Nanobody mutations against a Streptomyces DUF1905 domain-containing protein

Target sequence: MFGDSGYLGCARLVVEGEVTRVAPVSGGAEVWVTLRVTHTYKADRPAKEAVVALTGPLGFGVGDHVLVAVPRRADGTGAWLVGERAIAPQRDRIARALPASRAAACG

Starting nanobody: EVQLVESGGGLVQPGGSLRLSCAASGSIFNTLIMAWYRQAPGKGRELVAGIANYGDIKYADSVKGRFTISRDNAKNTLYLQMNSLRPEDTAVYYCAFEIFNYETGTPETYWGQGTLVTVSS

The target was a DUF1905 domain-containing protein from an unclassified Streptomyces, or possibly one domain of it. The site centered on strands bearing target Trp32, Val51 and Ala53, with charges from Arg12, Arg21, Glu30 and Glu49 and an adjoining loop around Arg45. The nanobody, or binder, met this surface with its three binding loops, CDR1, CDR2 and CDR3. Residues are numbered sequentially along each chain, without an antibody numbering scheme. All structures and outcomes were computed, not measured, and may be mistaken.

1. Y54I changed a binder CDR2 tyrosine that lay against target Leu13, Ala43, Ala47 and Ala50 and hydrogen-bonded to the backbone of Arg45 and Ala47. The mutation was predicted to be severely damaging relative to the starting design. No reliable pose emerged, so the cause was uncertain, though the starting interface may have depended on the tyrosine's reach into the target loop.

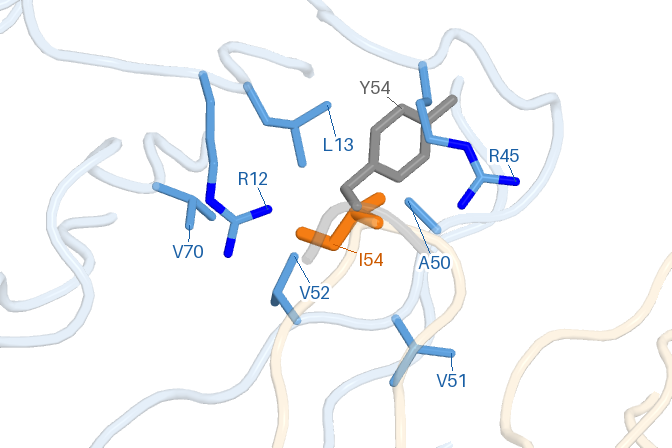
Y54I, with the old side chain in gray, the new one in orange, and target residues including Arg12, Leu13, Arg45 and Ala50 in blue. Each close-up shows one of several predicted models, with close polar atoms joined by dashes; some don't hold up in repeat predictions, and the text doesn't count them.

2. I33V shortened a binder CDR1 side chain that rested on target Trp32 and Val51. The variant scored far below the starting design and could not be placed with confidence. Valine is only one carbon smaller, which suggested that this hydrophobic patch needed to be closely filled.

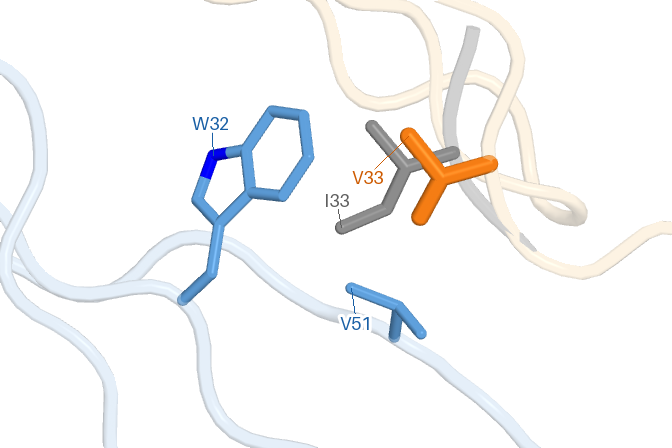
I33V beside target Trp32 and Val51.

3. F100V replaced a binder CDR3 ring that leaned on target Glu49. It was predicted to destabilize the complex. The binding geometry was left unresolved, but a short, nonpolar valine probably offered the glutamate neither enough reach nor any polar attraction.

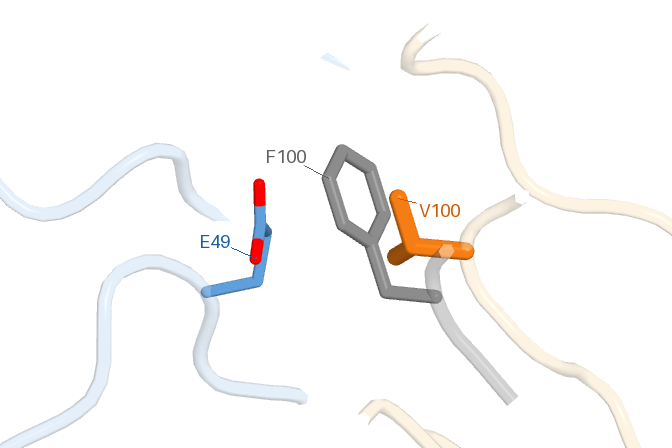
F100V beside target Glu49.

4. D56N removed the charge from a binder CDR2 aspartate that touched target Val52 and Ala53 and hydrogen-bonded to the Ala53 backbone. The result scored far below the starting design, with no dependable pose. Despite its similar shape, an amide is a weaker hydrogen-bond acceptor than a carboxylate, which may have mattered in this design.

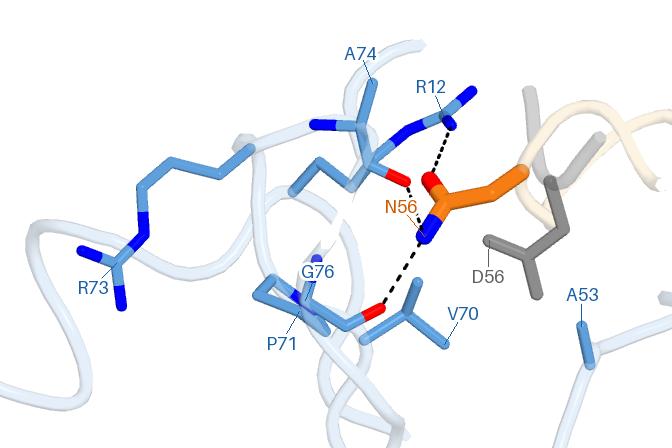
D56N near target Arg12, Ala53, Val70 and Ala74.

5. G50W put a large ring at a binder CDR2 position that only grazed target Trp32. It was predicted to be highly damaging. The model settled on no clear arrangement, plausibly because there was too little room for an indole between the binder and the target tryptophan.

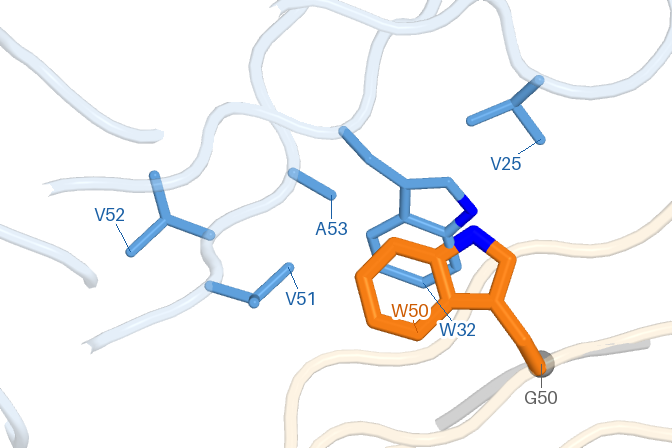
G50W laid onto the earlier design's pose, near target Val25, Trp32 and Val51.

6. D56G removed the side chain of binder Asp56, which sat against target Val52 and Ala53 and bonded to the latter's backbone. The mutation was predicted to destabilize the complex greatly. Its contacts could not be trusted, but glycine may have both left a gap and loosened CDR2.

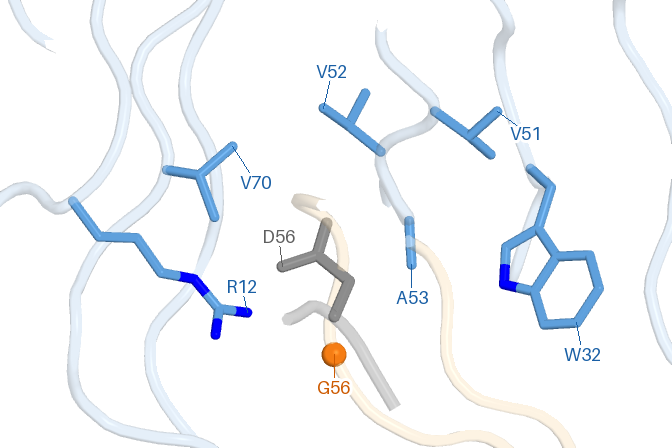
D56G near target Trp32, Val52 and Ala53.

7. A52T enlarged a binder CDR2 alanine nestled against target Trp32 and Val51. It scored far below the starting design, which remained the best design so far. No convincing pose was found, and threonine's branched, partly polar side chain was probably a poor match for a tight hydrophobic space.

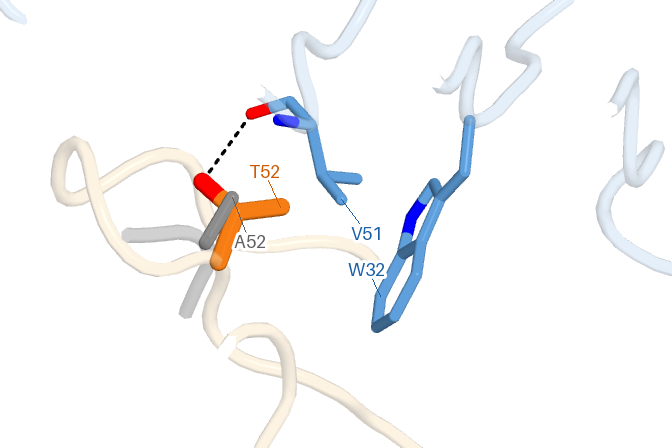
A52T beside target Trp32 and Val51.

8. P107I replaced a binder CDR3 proline that had no consistent contact with the target. The mutation was predicted to be advantageous and was carried forward. Ile107 lay against target Arg21, probably using the nonpolar stretch of the arginine side chain as a packing surface. Release of proline's backbone constraint may also have helped.

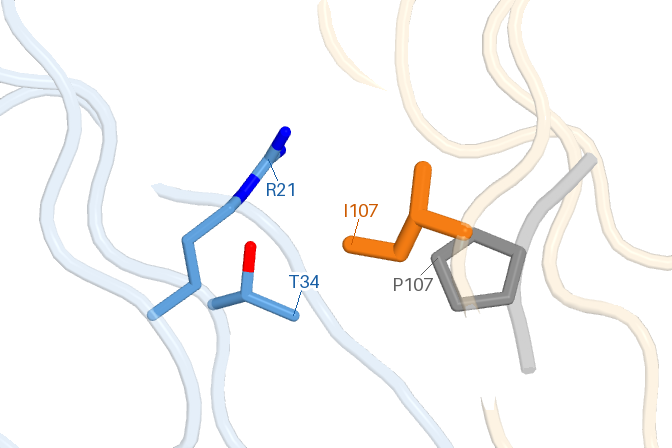
P107I near target Arg21 and Thr34.

9. N53Y, made in the P107I design, altered a binder CDR2 asparagine that hydrogen-bonded to the backbone of target Glu49 and Val51 and, through its own backbone, to Arg45. It scored far below the best design so far and gave no credible pose. A compact amide can both donate to and accept from an exposed strand backbone, an arrangement that tyrosine was unlikely to reproduce.

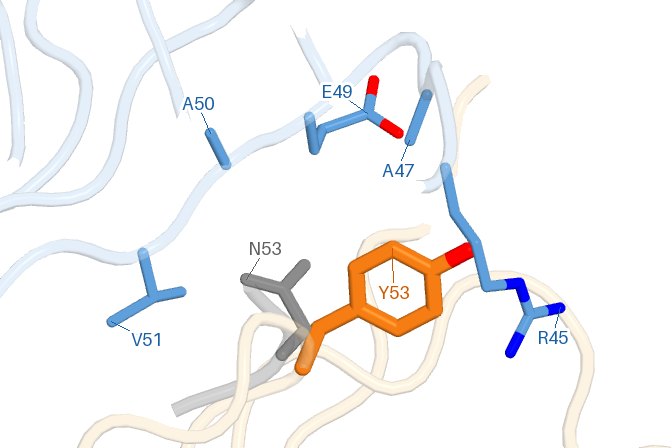
N53Y near target Arg45, Glu49 and Val51.

10. E98Q neutralized the binder CDR3 glutamate that formed a salt bridge with target Arg21. This was predicted to be very damaging, and the binder's placement became uncertain. Because glutamine keeps nearly the same size and shape, loss of the negative charge was the likeliest explanation.

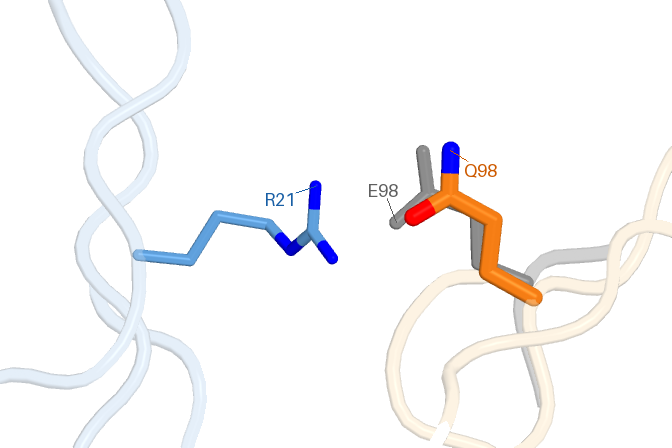
E98Q beside target Arg21.

11. I107W enlarged the binder isoleucine that rested on target Arg21. The variant scored far below the best design so far. Trp107 met target Thr34 instead, while binder Leu32 gained contact with target Glu49 and binder Tyr54 with target Ala43. These additions apparently did not make up for losing the fit against Arg21 or for accommodating so large a ring.

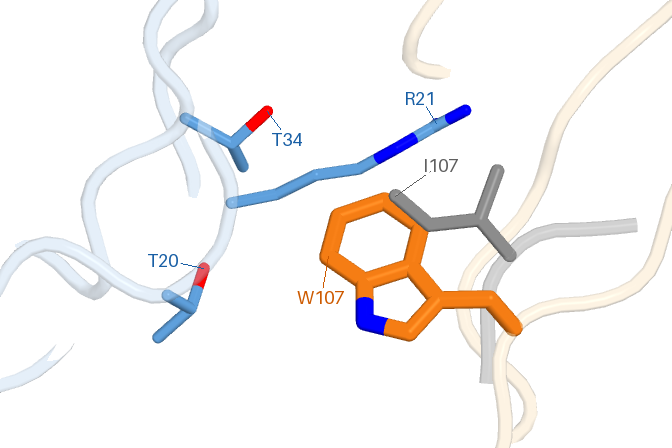
I107W near target Thr20, Arg21 and Thr34.

12. Y54K replaced binder Tyr54, which by then touched target Leu13, Arg45, Ala47 and Ala50 and hydrogen-bonded to the Pro46 backbone. It was predicted to destabilize the complex severely. No pose was reliable enough to show why, but a positive charge near target Arg45 and several nonpolar side chains was a plausible liability.

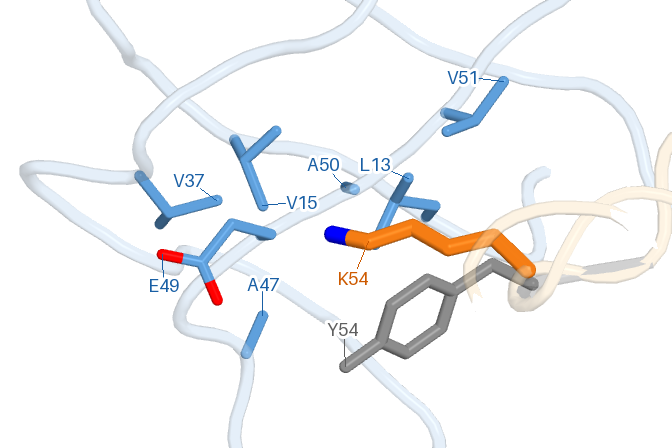
Y54K laid onto the earlier design's pose, near target Leu13, Ala47 and Ala50.

13. N53I put a hydrophobic side chain in place of the binder asparagine that bonded to the backbone of target Glu49 and Val51. It scored far below the best design so far, without a well-defined complex. Isoleucine has no side-chain donor or acceptor, so this trial, like N53Y, pointed to a need for the amide's hydrogen bonds.

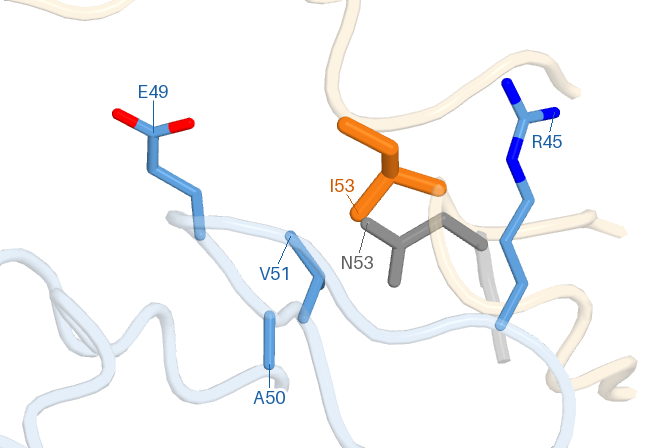
N53I near target Arg45, Glu49, Ala50 and Val51.

14. F100R exchanged the binder phenylalanine lying against target Glu49 for arginine. It was predicted to stabilize the complex and was kept alongside P107I. Arg100 preserved the contact and added a salt bridge to Glu49, while binder Leu32 began packing against that glutamate and binder Tyr102 stopped. Together with F100V, this suggested that the position rewarded reach, particularly with a complementary charge.

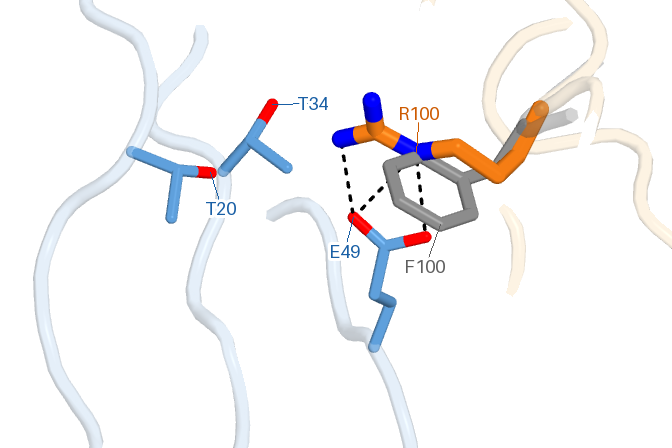
F100R near target Thr20, Thr34 and Glu49.

15. Y54V shrank binder Tyr54, which contacted target Leu13, Arg45, Ala47 and Ala50 and hydrogen-bonded to Arg45 and the Pro46 backbone. It was predicted to be tolerated, about level with the best design so far, and was not kept. Val54 retained only the Ala50 contact and its backbone hydrogen bond to target Arg12. Elsewhere, binder Arg100 gained a hydrogen bond to target Thr20, and binder Arg71 came near the like-charged target Arg45. The contacts did not explain the contrast with Y54I, although the intervening CDR3 mutations may have reduced reliance on the tyrosine.

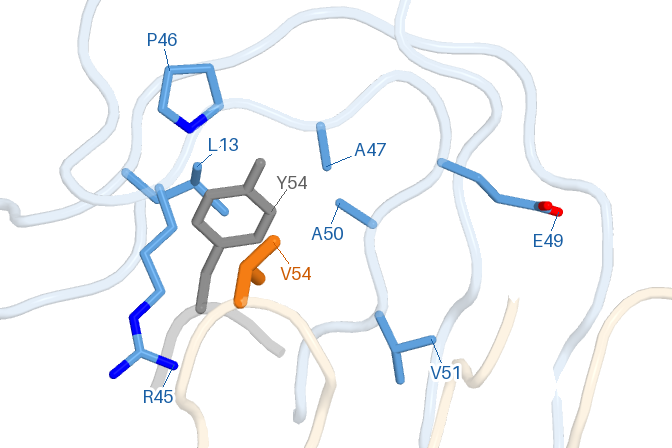
Y54V near target Leu13, Arg45, Pro46 and Ala50.

16. Y54F removed the hydroxyl from binder Tyr54, a hydrogen-bond partner of target Arg45 and the Pro46 backbone. The variant scored about the same as the best design so far, and tyrosine stayed. Phe54 still lay against target Leu13, Arg45, Ala47 and Ala50 and kept the backbone bond to Arg12. The hydroxyl therefore seemed to contribute little at this stage.

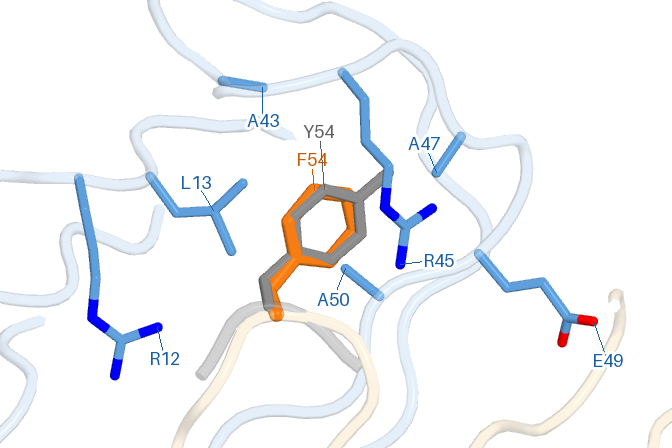
Y54F near target Arg12, Leu13, Arg45, Ala47 and Ala50.

17. D56V placed a nonpolar side chain where binder Asp56 touched target Ala53 and bonded to its backbone. It was predicted to be tolerated, with no clear gain, and was not carried forward. Val56 rested on target Trp32 instead. Binder Ile57 gained packing and a backbone-to-backbone hydrogen bond with target Ala74, and binder Lys58 bonded to the backbone of target Asp75. These contacts may have offset the lost bond, though asparagine and glycine had been tried in an earlier design and were not directly comparable.

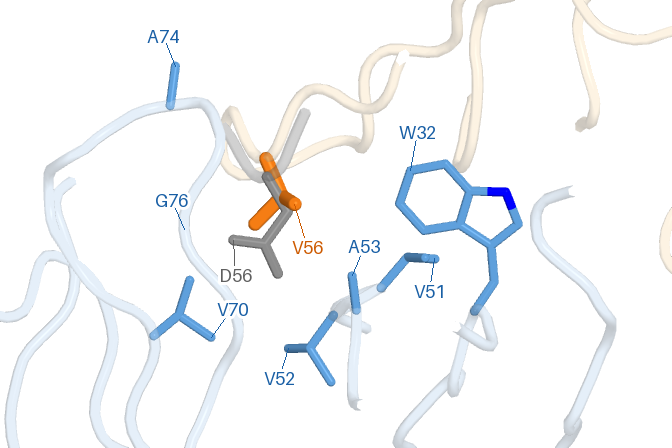
D56V near target Trp32, Ala53 and Ala74.

18. K58R changed a binder CDR2 lysine that stretched across target Val25, Glu30, Trp32 and Ala53 and formed a salt bridge with Glu30. It scored above the best design so far and was retained. Arg58 kept all those interactions and added a hydrogen bond to the backbone of target Gly76. Its broader guanidinium group probably let it engage the glutamate and the loop at once.

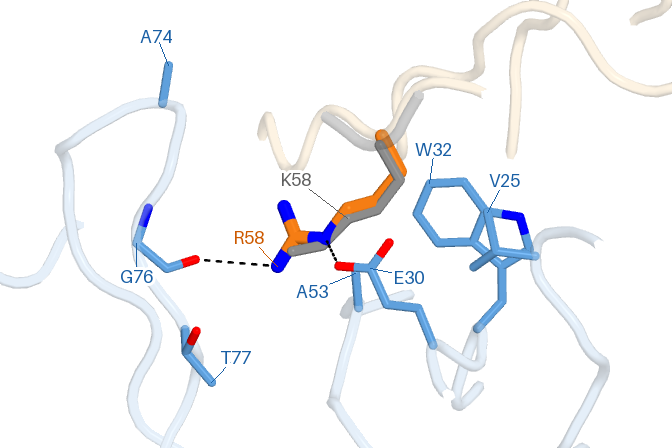
K58R near target Val25, Glu30, Trp32 and Gly76.

19. Y54R introduced a positive charge where binder Tyr54 met target Leu13, Arg45, Ala47 and Ala50 and bonded to Arg45 and the Pro46 backbone. It was predicted to be damaging relative to the best design so far and was dropped. Arg54 kept the packing and the backbone bond to target Arg12, and it hydrogen-bonded to the Arg45 backbone. Its charge, however, sat close to that of Arg45, making repulsion a likely cost, as suspected for lysine.

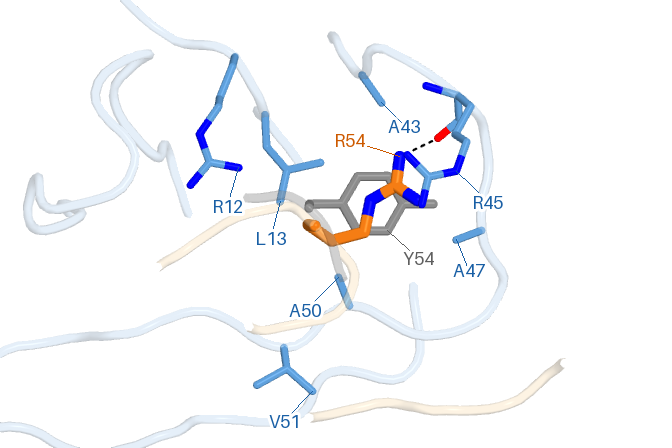
Y54R near target Arg12, Leu13, Arg45 and Ala50.

The best design overall combined P107I, F100R and K58R. It scored far above the starting design, and its interface was modelled with confidence.

Final nanobody: EVQLVESGGGLVQPGGSLRLSCAASGSIFNTLIMAWYRQAPGKGRELVAGIANYGDIRYADSVKGRFTISRDNAKNTLYLQMNSLRPEDTAVYYCAFEIRNYETGTIETYWGQGTLVTVSS

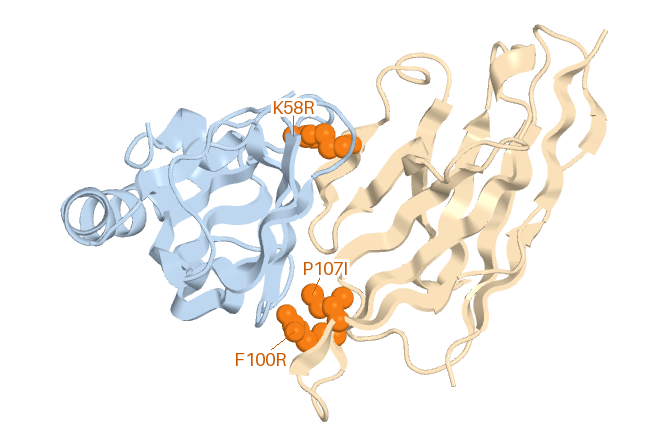
The whole final complex, with the target in pale blue, the binder in pale orange and the side chains that differ from the start as orange spheres.

Against this target, the predictions favored a closely fitted hydrophobic center, with binder Ile33 and a small Ala52 on target Trp32 and Val51, and the amide of binder Asn53 bonded to the backbone of target Glu49 and Val51. Around it they favored complementary charges: binder Glu98 with target Arg21, binder Arg100 with target Glu49, and binder Arg58 with target Glu30, where it also reached the Gly76 backbone. At binder position 107, a medium-sized hydrophobic isoleucine suited target Arg21.

Binder positions 54 and 56 allowed some latitude once the CDR3 mutations were in place, with phenylalanine or valine matching Tyr54 and valine matching Asp56, although nothing tried surpassed the originals. The predictions argued against positive charge at binder position 54, added bulk at 50 and 52, tryptophan at 107, shortening to valine at 33 or 100, and loss of the Asn53 amide or the Glu98 charge. In the starting design, they also disfavored isoleucine at 54 and asparagine or glycine at 56.